# Mutating a minibinder against a bacterial DUF86 protein

A phenylalanine sat in the middle of the binding site, on a helix of the target, a bacterial DUF86 domain-containing protein. Nonpolar side chains surrounded it, and charged and polar groups lined the edges. The binder was a 90-residue minibinder that met this surface with its first two helices.

Target sequence: MRTDRLYLADITEAAEDIQRFIGTTTENEFVGHDMMKSAVLQKLMVIGEAASRISAELTARHPEIPWRDIAGFRNIAVHAYFSVDWRIVWATATKDVPALAEQILALQH

Starting design: SRHRIYRRWRQLLLAFASAAIRAMEENGPTEEDLRFLARILENLAGPGDDRLEEAVRSAGSREDLLERMAELYEELVEEFEEEEAAEEAQ

This is the structural model for those sequences.
């Protein structure tokens, strides 16, 4: 049976991948970079799927993390919705994903 | 507050729902796009909310379903804005 620890690792790994994909890219470069935008969305879907599988016991102990909102990203269909405001995606990817990763790592101590 | 930092996760889900609604309004609703929107709305509404299921049961066409889902989207936005206002008033 997969444990919460494996799902938490999936989240931190996907967060590291997003950071690696973006690298030194600026916001303006990101919004014009179709392949990078798709790669970031795919990792957001991975984070959402992993979050959806975290046990209710762990999520109840950590209500400061918006588990249900994060889990909603398991539903993103990359090819259909390029009209989203990509600056919001950028802010999520560069600010909220790293903050989530720090909180996930702190859970293990 | 920490709630403000995490509001962006919900805001992005709402942005995807809005984008799907706009795309379907421009290009016509497809089954795939309606399913995507339904999954996002179900997640936003949370457990025990039956409004999406009622919309699906009641709709007479894809266009009618899209209209009902867009109404649910607006209701959810209003509810979230009320929640945020109540939290700030504390």
């Amino acid at each position: 049976m997969r444990t919460d620890r494996l799902y938490l690792a999936d989240i931190t790994e996907a967060a590291e991948d997003i950071q690696r994909f973006i690298g030194t890219t600026t916001e303006n470069e990101f919004v014009g970079h179709d392949m990078m935008k798709s790669a970031v969305l795919q990792k957001l879907m991975v984070i959402g799927e992993a979050a959806s599988r975290i046990s209710a016991e762990l999520t109840a102990r950590h209500p400061e993390i918006p588990w249900r909102d994060i889990a909603g990203f398991r539903n993103i269909a990359v090819h259909a919705y390029f009209s989203v405001d990509w600056r919001i995606v950028w802010a999520t990817a560069t600010k909220d994903v790293p903050a989530l990763a720090e909180q996930i790592l702190a859970l293990q101590h | 507050s920490r709630h403000r930092i995490y509001r962006r996760w919900r805001q992005l889900l709402l942005a995807f729902a809005s984008a799907a609604i706009r795309a379907m309004e421009e290009n016509g609703p497809t089954e795939e796009d309606l399913r995507f929107l339904a999954r996002i709305l179900e997640n936003l509404a949370g457990p025990g909310d039956d409004r999406l299921e009622e919309a699906v049961r009641s709709a007479g066409s894809r266009e009618d379903l899209l209209e009902r889902m867009a109404e649910l989207y607006e209701e959810l936005v209003e509810e979230f804005e009320e929640e945020e206002a109540a939290e700030e008033a504390q």

All structures and binding outcomes here were computed, and none was tested by experiment.

In the starting model, Trp9, Leu12 and Leu13 of binder helix 1 gathered around that phenylalanine, target Phe73. Further along, binder Phe16 rested against target Leu41, Ile76 and Val84. Binder Arg8 and Arg10 formed salt bridges with target Asp96 and Asp69, respectively, while helix 2 lay along the target between Arg68 and Tyr81.

A script chose the mutations. Each variant was built from, and compared with, the best design so far, called the working design.

## Variant 1: Asp33→Trp, Ile40→Phe, Asn43→Gln

The mutant carrying Asp33→Trp, Ile40→Phe and Asn43→Gln was predicted to be strongly affinity-reducing. On helix 2, Asp33 had hydrogen-bonded to target Tyr81, Ile40 had touched target Asn75, and Asn43 had hydrogen-bonded to target Arg68 and Arg74. The variant could not be placed reliably on the target. Every replacement was larger, so crowding was one possible cause.

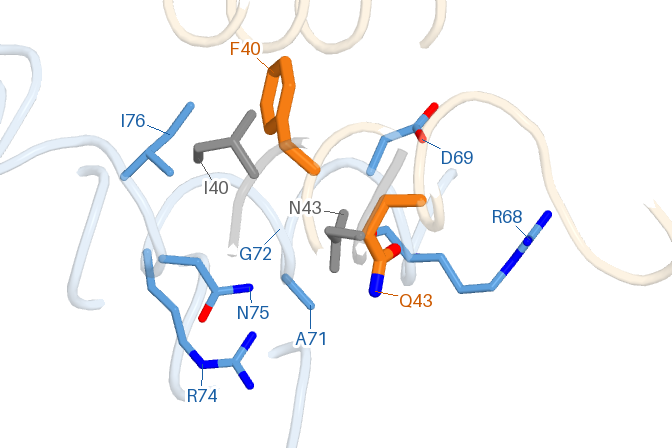
Asn43→Gln and Ile40→Phe, with old side chains gray, new ones orange, and target residues including Arg68, Arg74 and Asn75 blue. Throughout, dashed lines are the polar contacts of just the one model drawn; the description keeps to bonds found in a majority of the models.

## Variant 2: Leu13→Asp, Phe16→Leu, Ala19→Ile

Relative to the working design, Leu13→Asp, Phe16→Leu and Ala19→Ile greatly weakened the predicted association. Leu13 had covered target Gly72 and Phe73, while Phe16 and Ala19 had shared target Val84. No dependable complex emerged. Burying a carboxylate is costly, which made Asp13 a plausible culprit, although the loss of the Phe16 ring may also have mattered.

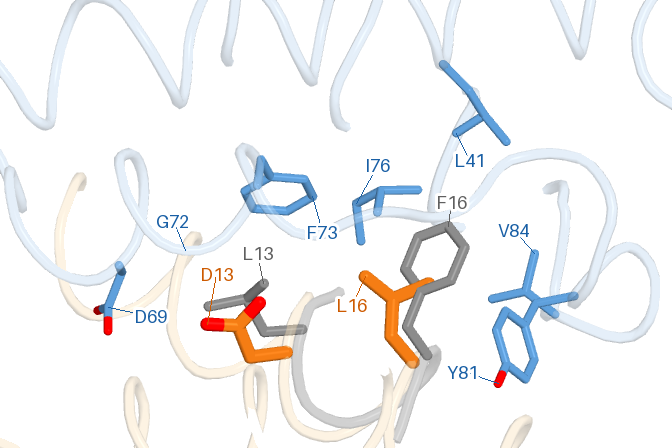
Phe16→Leu and Leu13→Asp, overlaid on the earlier design's pose, near target Phe73, Ile76 and Val84.

## Variant 3: Tyr6→Asn, Arg10→Gly, Glu25→Arg

Tyr6→Asn, Arg10→Gly and Glu25→Arg were expected to render the binder less potent. Asn6 still touched target Pro66 but lacked the tyrosine's hydrogen bond to target Gln103. Gly10 gave up the salt bridge to target Asp69, and glycine also tends to destabilize helices. Position 25 made no lasting contact in either form. Elsewhere some contacts formed and others broke, including the hydrogen bond from binder Asn43 to target Arg74.

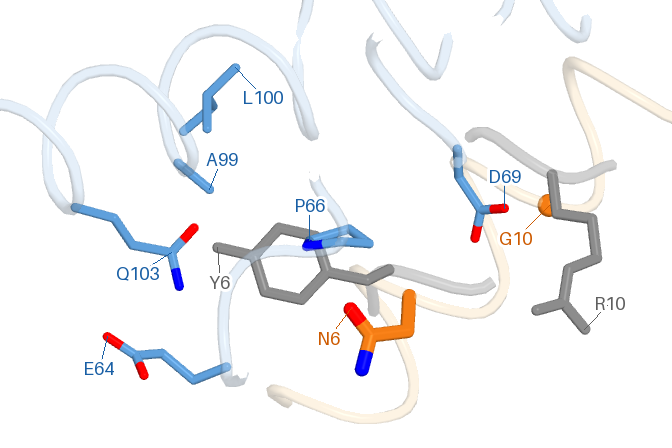
Tyr6→Asn and Arg10→Gly beside target Pro66, Asp69 and Gln103.

## Variant 4: Arg8→Ile, Leu13→Gln, Phe16→Asp

The computed binding outcome for Arg8→Ile, Leu13→Gln and Phe16→Asp was a large loss. The bound arrangement became uncertain. Isoleucine could not replace the salt bridge to target Asp96, and polar groups at binder positions 13 and 16 probably made poor partners for target Phe73, Leu41 and Ile76, whose side chains offer nothing to replace lost water.

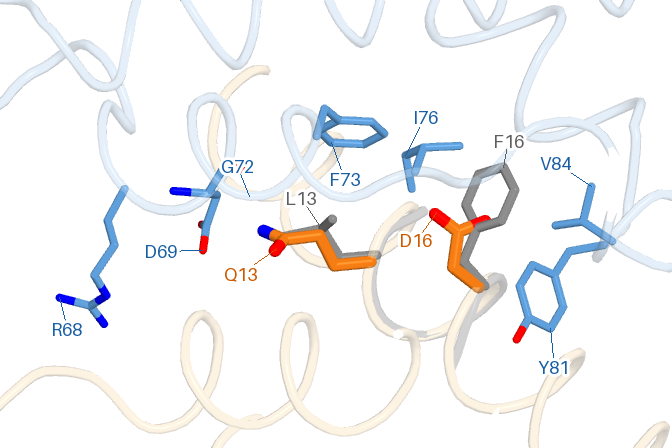
Phe16→Asp and Leu13→Gln, superimposed on the earlier design's pose, with target Phe73, Ile76 and Val84.

## Variant 5: Arg10→His, Phe16→Leu, Arg22→Ala

Arg10→His, Phe16→Leu and Arg22→Ala were a major setback for predicted binding. Arg10 had paired with target Asp69, and Arg22 had hydrogen-bonded to the backbone of target Ser83. The shorter replacements may have reached neither, while leucine offered less surface than Phe16. Without a trustworthy structure, these effects could not be separated.

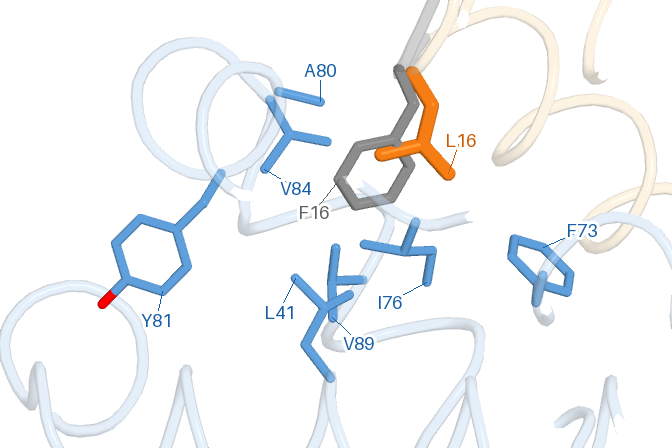
Phe16→Leu among target Leu41, Phe73, Ile76 and Val84.

## Variant 6: Phe16→Ile, Arg22→Tyr, Phe36→Leu

Phe16→Ile, Arg22→Tyr and Phe36→Leu gave a much worse predicted binder. Each interface helix lost a phenylalanine, including Phe36, which had spread over target Asn75, Ile76, Ala77 and Tyr81. The model found no convincing placement. Isoleucine and leucine are nonpolar too, so shape may have mattered, though the arginine that bonded to target Ser83 was also gone.

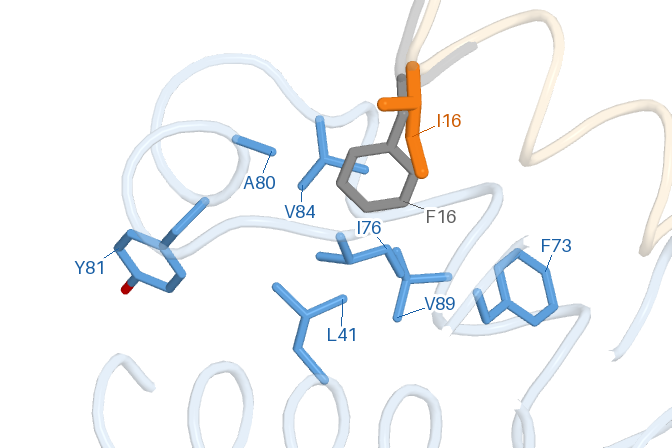
Phe16→Ile facing target Leu41, Ile76 and Val84.

## Variant 7: Arg10→Lys, Leu13→Val, Phe16→Tyr

The prediction classed Arg10→Lys, Leu13→Val and Phe16→Tyr as sharply affinity-reducing. Each looked conservative, yet together they left the binder without a well-defined position. Lysine shortened the reach toward target Asp69, valine brought less bulk to target Phe73, and tyrosine added a hydroxyl where nonpolar target residues had met Phe16. This face of helix 1 apparently needed a close fit.

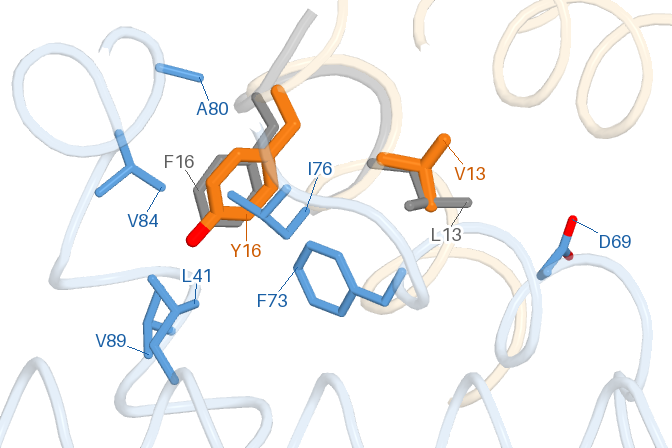
Phe16→Tyr and Leu13→Val near target Leu41, Phe73 and Ile76.

## Variant 8: Asp33→Glu, Phe36→Glu, Asn43→Glu

Compared with the working design, Asp33→Glu, Phe36→Glu and Asn43→Glu severely weakened the modelled association. The new contacts could not be established. Glutamate was probably a poor substitute for the ring lying on target Ile76 and Tyr81. Unlike Asn43, its charged side chain also could not donate a hydrogen bond to the backbone of target Arg68.

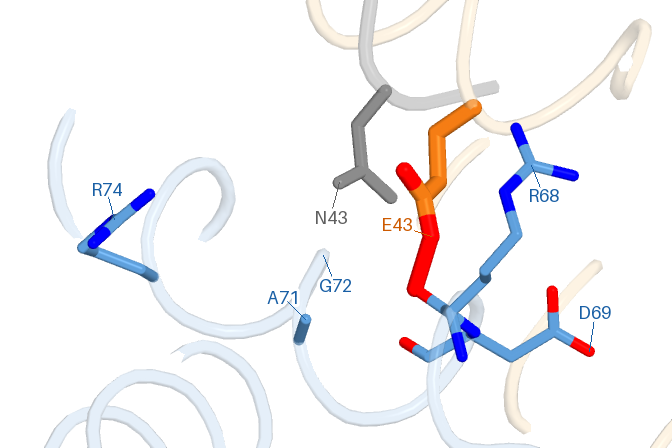
Asn43→Glu beside target Arg68, Gly72 and Arg74.

## Variant 9: Ala15→Val, Asp33→Ser, Phe36→Tyr

Ala15→Val, Asp33→Ser and Phe36→Tyr were predicted to leave the binder about equally potent. Val15 settled against target Val84, which alanine had only grazed, and Tyr36 preserved most of the old ring's packing. Ser33 dropped the hydrogen bond to target Tyr81, suggesting that this bond was dispensable or its loss was offset. The mutations were not kept.

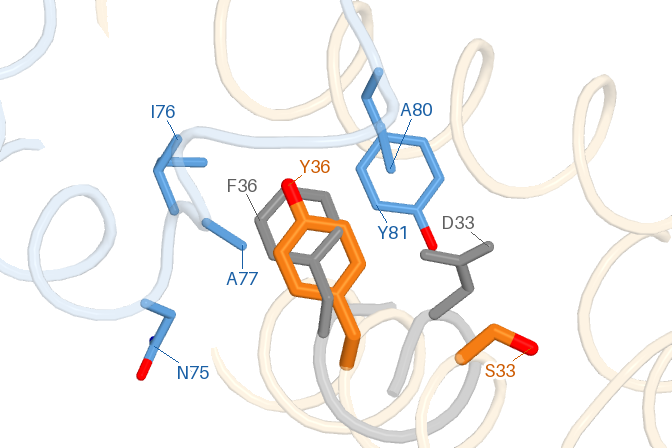
Phe36→Tyr and Asp33→Ser with target Ile76, Ala77 and Tyr81.

## Variant 10: Ile5→His, Arg10→Leu, Leu13→Trp

For Ile5→His, Arg10→Leu and Leu13→Trp, the predicted binding outcome was a heavy loss. No credible bound structure resulted. Ile5 had only brushed target Asp96, so suspicion fell on the other changes: leucine could not form a salt bridge with target Asp69, and tryptophan may have been too bulky for the space over target Gly72 and Phe73.

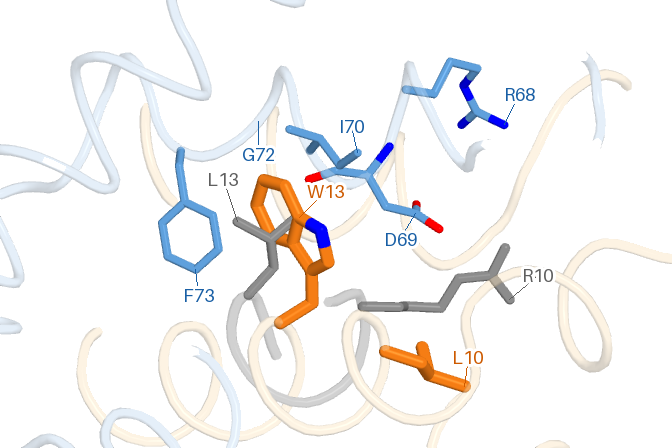
Leu13→Trp and Arg10→Leu near target Asp69, Gly72 and Phe73.

## Variant 11: Arg8→Asn, Glu32→Leu, Ile40→Leu

Arg8→Asn, Glu32→Leu and Ile40→Leu were, by prediction, a serious setback. Asn8 traded the salt bridge to target Asp96 for hydrogen bonding, Leu32 lost the glutamate's bond to target His79, and Leu40 left target Asn75. Binder Asn43 also lost its bond to target Arg74. New contacts from helix 1 to target Thr92 and Ala80 apparently did not compensate.

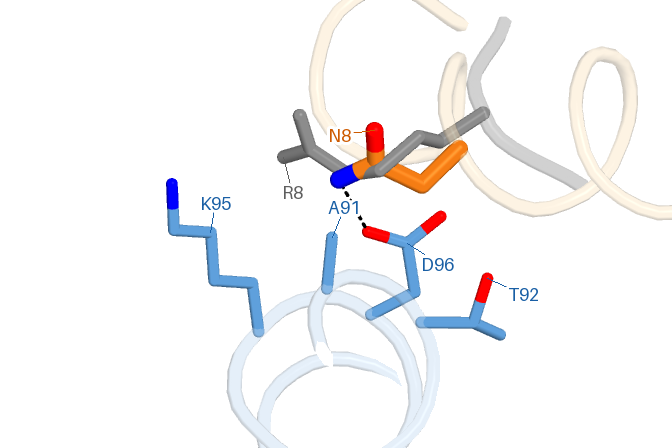
Arg8→Asn beside target Ala91, Thr92, Lys95 and Asp96.

## Variant 12: His3→Pro, Ala19→Ser, Ile40→Leu

His3→Pro, Ala19→Ser and Ile40→Leu made a better predicted binder. Ala19 had simply rested on target Val84, whereas Ser19 hydrogen-bonded to the backbone of target Ser83 and Val84. Loops often leave backbone groups free for a small hydroxyl to reach, making this a plausible, though unisolated, source of the gain. Position 3 had no stable target contact before or after, and Leu40 only skimmed target Gly72 and Ile76. All three mutations entered the working design.

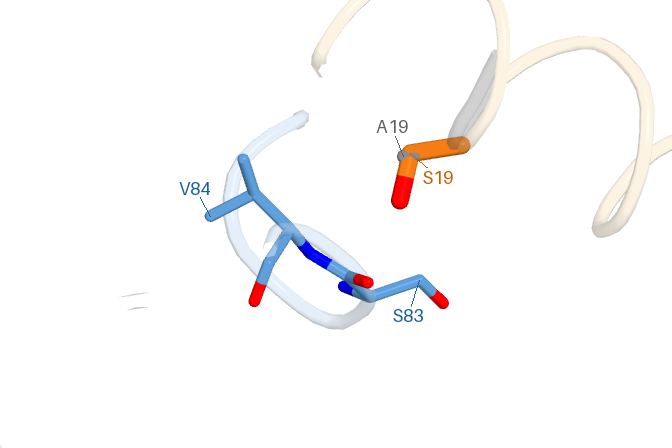
Ala19→Ser next to target Ser83 and Val84.

## Variant 13: Arg8→Gly, Arg10→Ala, Ala23→Asp

The mutant with Arg8→Gly, Arg10→Ala and Ala23→Asp was computed to be strongly affinity-reducing. It lacked the arginines that had paired with target Asp96 and Asp69, and it put a charge where alanine had lightly touched target Phe82. Its placement was unreliable, plausibly because helix 1 no longer complemented the site's acidic edges.

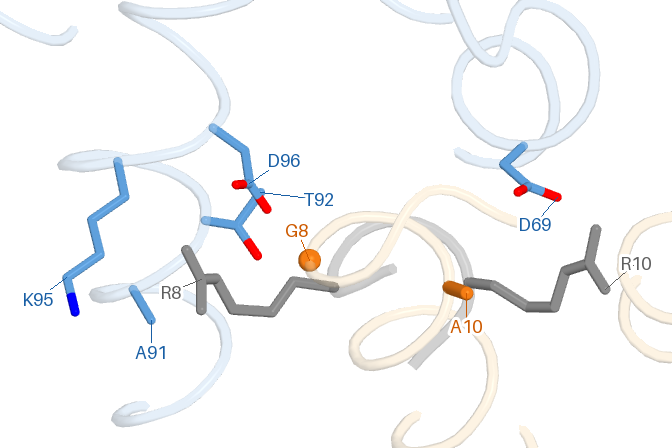
Arg8→Gly and Arg10→Ala with target Asp69, Lys95 and Asp96.

## Variant 14: Ile5→Arg, Tyr6→Asn, Arg8→Trp

Relative to the working design, Ile5→Arg, Tyr6→Asn and Arg8→Trp did not appreciably alter the predicted association. Trp8 lost the salt bridge but lay broadly across target Ile88, Ala91, Thr92, Lys95 and Asp96, and the nearby binder backbone gained hydrogen bonds. These additions may have balanced the loss. Arg5 stayed marginal, and Asn6 again missed target Gln103. The working design was unchanged.

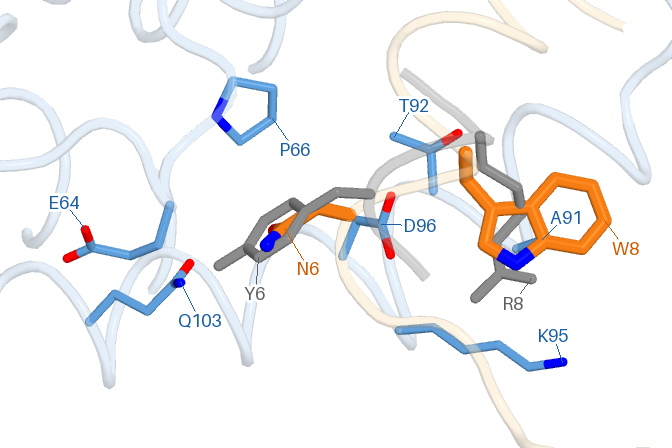
Arg8→Trp and Tyr6→Asn near target Pro66, Thr92, Asp96 and Gln103.

## Variant 15: Trp9→Thr, Leu12→Phe, Ala15→Tyr

Trp9→Thr, Leu12→Phe and Ala15→Tyr were expected to make the binder far less potent. Trp9 had nestled among target residues including Ile70, Phe73, Val97 and Leu100, a surface much too broad for threonine. The rings at binder positions 12 and 15 may also have crowded target Ile88, but the complex was too uncertain to tell.

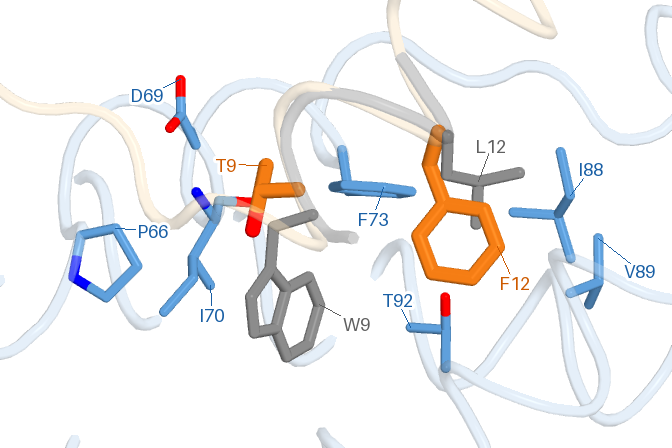
Trp9→Thr and Leu12→Phe, laid over the earlier design's pose, with target Ile70, Phe73 and Ile88.

## Variant 16: Ile5→Val, Phe16→Tyr, Ser19→Thr

The modelled binding outcome for Ile5→Val, Phe16→Tyr and Ser19→Thr was a loss. Tyr16 held on to target Ile76 and Val84 but not Leu41, perhaps because its hydroxyl did not suit that nonpolar spot. Thr19 kept the hydrogen bond to target Ser83 but lost the one to Val84, and Val5 remained peripheral. Binder Arg22 also let go of target Ser83, while binder Arg10 came close to the like-charged target Arg68.

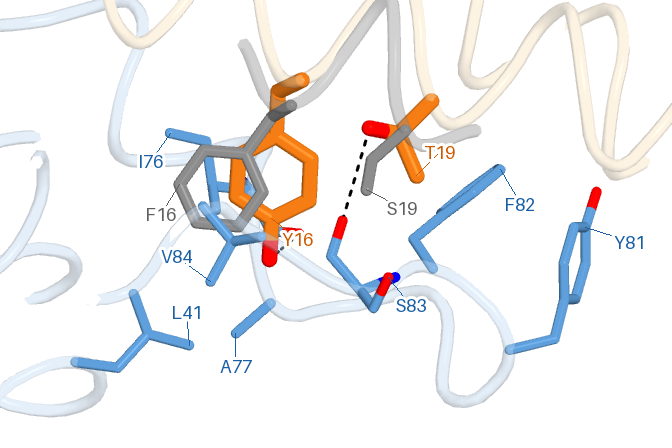
Phe16→Tyr and Ser19→Thr beside target Leu41, Ile76, Ser83 and Val84.

## Variant 17: Tyr6→Lys, Arg10→Ile, Phe16→Val

Tyr6→Lys, Arg10→Ile and Phe16→Val were a large predicted setback. No clear binding mode remained. Isoleucine had no charge to offer target Asp69, and valine was probably too short to span target Leu41, Ile76 and Val84 as the phenylalanine had.

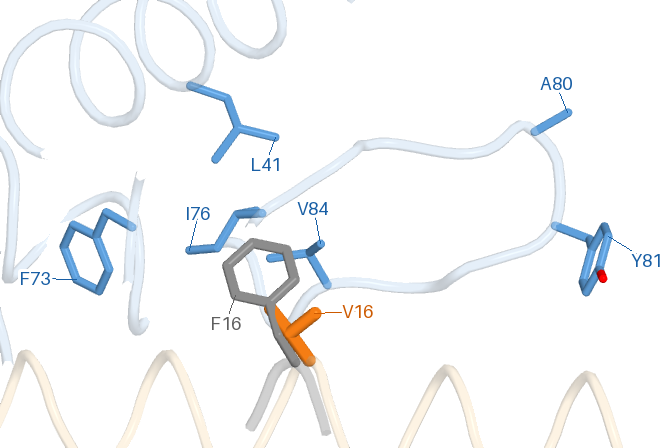
Phe16→Val among target Leu41, Ile76 and Val84.

## Variant 18: Tyr6→Gln, Ala15→Glu, Glu42→Asp

Tyr6→Gln, Ala15→Glu and Glu42→Asp yielded a better binder in the prediction. Where Ala15 had scarcely reached the target, Glu15 lay along target Val84, Asp85 and Ile88 and hydrogen-bonded to the Asp85 backbone. Its nonpolar stem and polar tip may have suited this border. Gln6 kept target Pro66 but lost Gln103, and Asp42 retained a backbone hydrogen bond to target Arg68. The three were carried forward together, their separate contributions unknown.

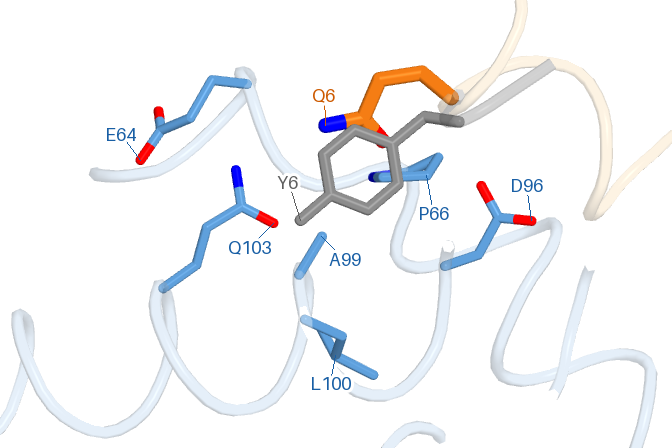
Tyr6→Gln near target Glu64, Pro66 and Gln103.

## Variant 19: Ile5→Asp, Asp33→Glu, Phe36→Met

The mutant bearing Ile5→Asp, Asp33→Glu and Phe36→Met was predicted to be affinity-enhancing. Met36 touched target Ala77 in place of the ring's contacts with target Asn75, Ile76 and Tyr81, and binder Leu40 picked up Asn75. Position 33 had no persistent contact in either design, Asp5 sat near the like-charged target Asp96, and binder Asp42 lost its bond to target Arg68. These contacts did not explain the gain. All three mutations were kept.

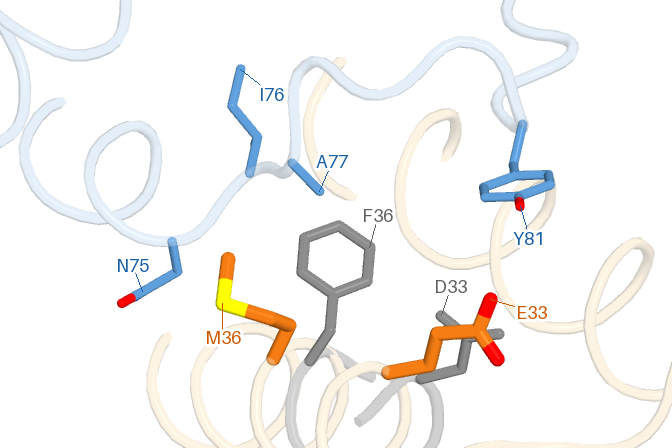
Phe36→Met and Asp33→Glu with target Asn75, Ile76, Ala77 and Tyr81.

## The final design

Variant 19 was the best overall, with a confidently modelled interface and far better predicted binding than the start. It combined His3→Pro, Ile5→Asp, Tyr6→Gln, Ala15→Glu, Ala19→Ser, Asp33→Glu, Phe36→Met, Ile40→Leu and Glu42→Asp. In this model, binder Glu15 retained only its contact with target Ile88, Ser19 bonded to the backbone of target Ser83, and Gln6 bonded to the backbone of target Glu64.

Final sequence: SRPRDQRRWRQLLLEFASSAIRAMEENGPTEEELRMLARLLDNLAGPGDDRLEEAVRSAGSREDLLERMAELYEELVEEFEEEEAAEEAQ

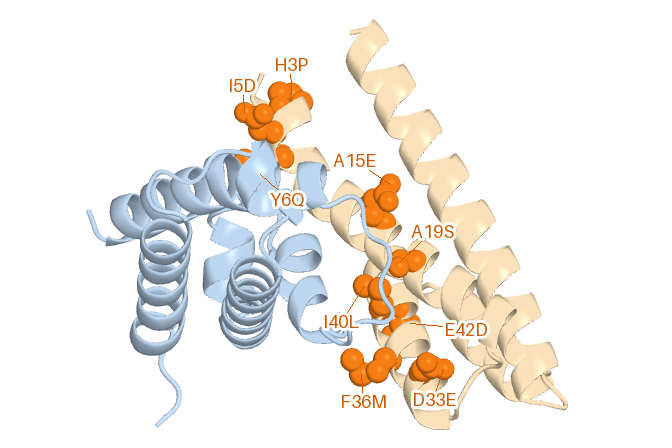
The final complex, with the target pale blue, the binder pale orange, and side chains that differ from the start as orange spheres.

## What this target wanted from a binder

The predictions favored a closely fitted nonpolar face on binder helix 1, with Trp9, Leu12 and Leu13 around target Phe73, and Phe16 against target Leu41, Ile76 and Val84. They also favored binder Arg10 opposite target Asp69. Every variant that altered one of these positions fared worse, although none was changed alone. At binder position 8, arginine paired with target Asp96, and tryptophan was the only replacement seen without a loss.

The predicted gains came with changes around that core, including a small hydroxyl at binder position 19 for the target's loop backbone, glutamate at 15 and glutamine at 6. Helix 2 accommodated phenylalanine, tyrosine or methionine at 36 and leucine at 40, while Asn43, like Arg22 on helix 1, remained in every working design.

The predictions argued against charged, polar or resized side chains in the nonpolar core, against removing the partners of the target's aspartates, and against loading helix 2 with several bulkier or acidic residues at once. They favored preserving the center of the interface and varying its edges.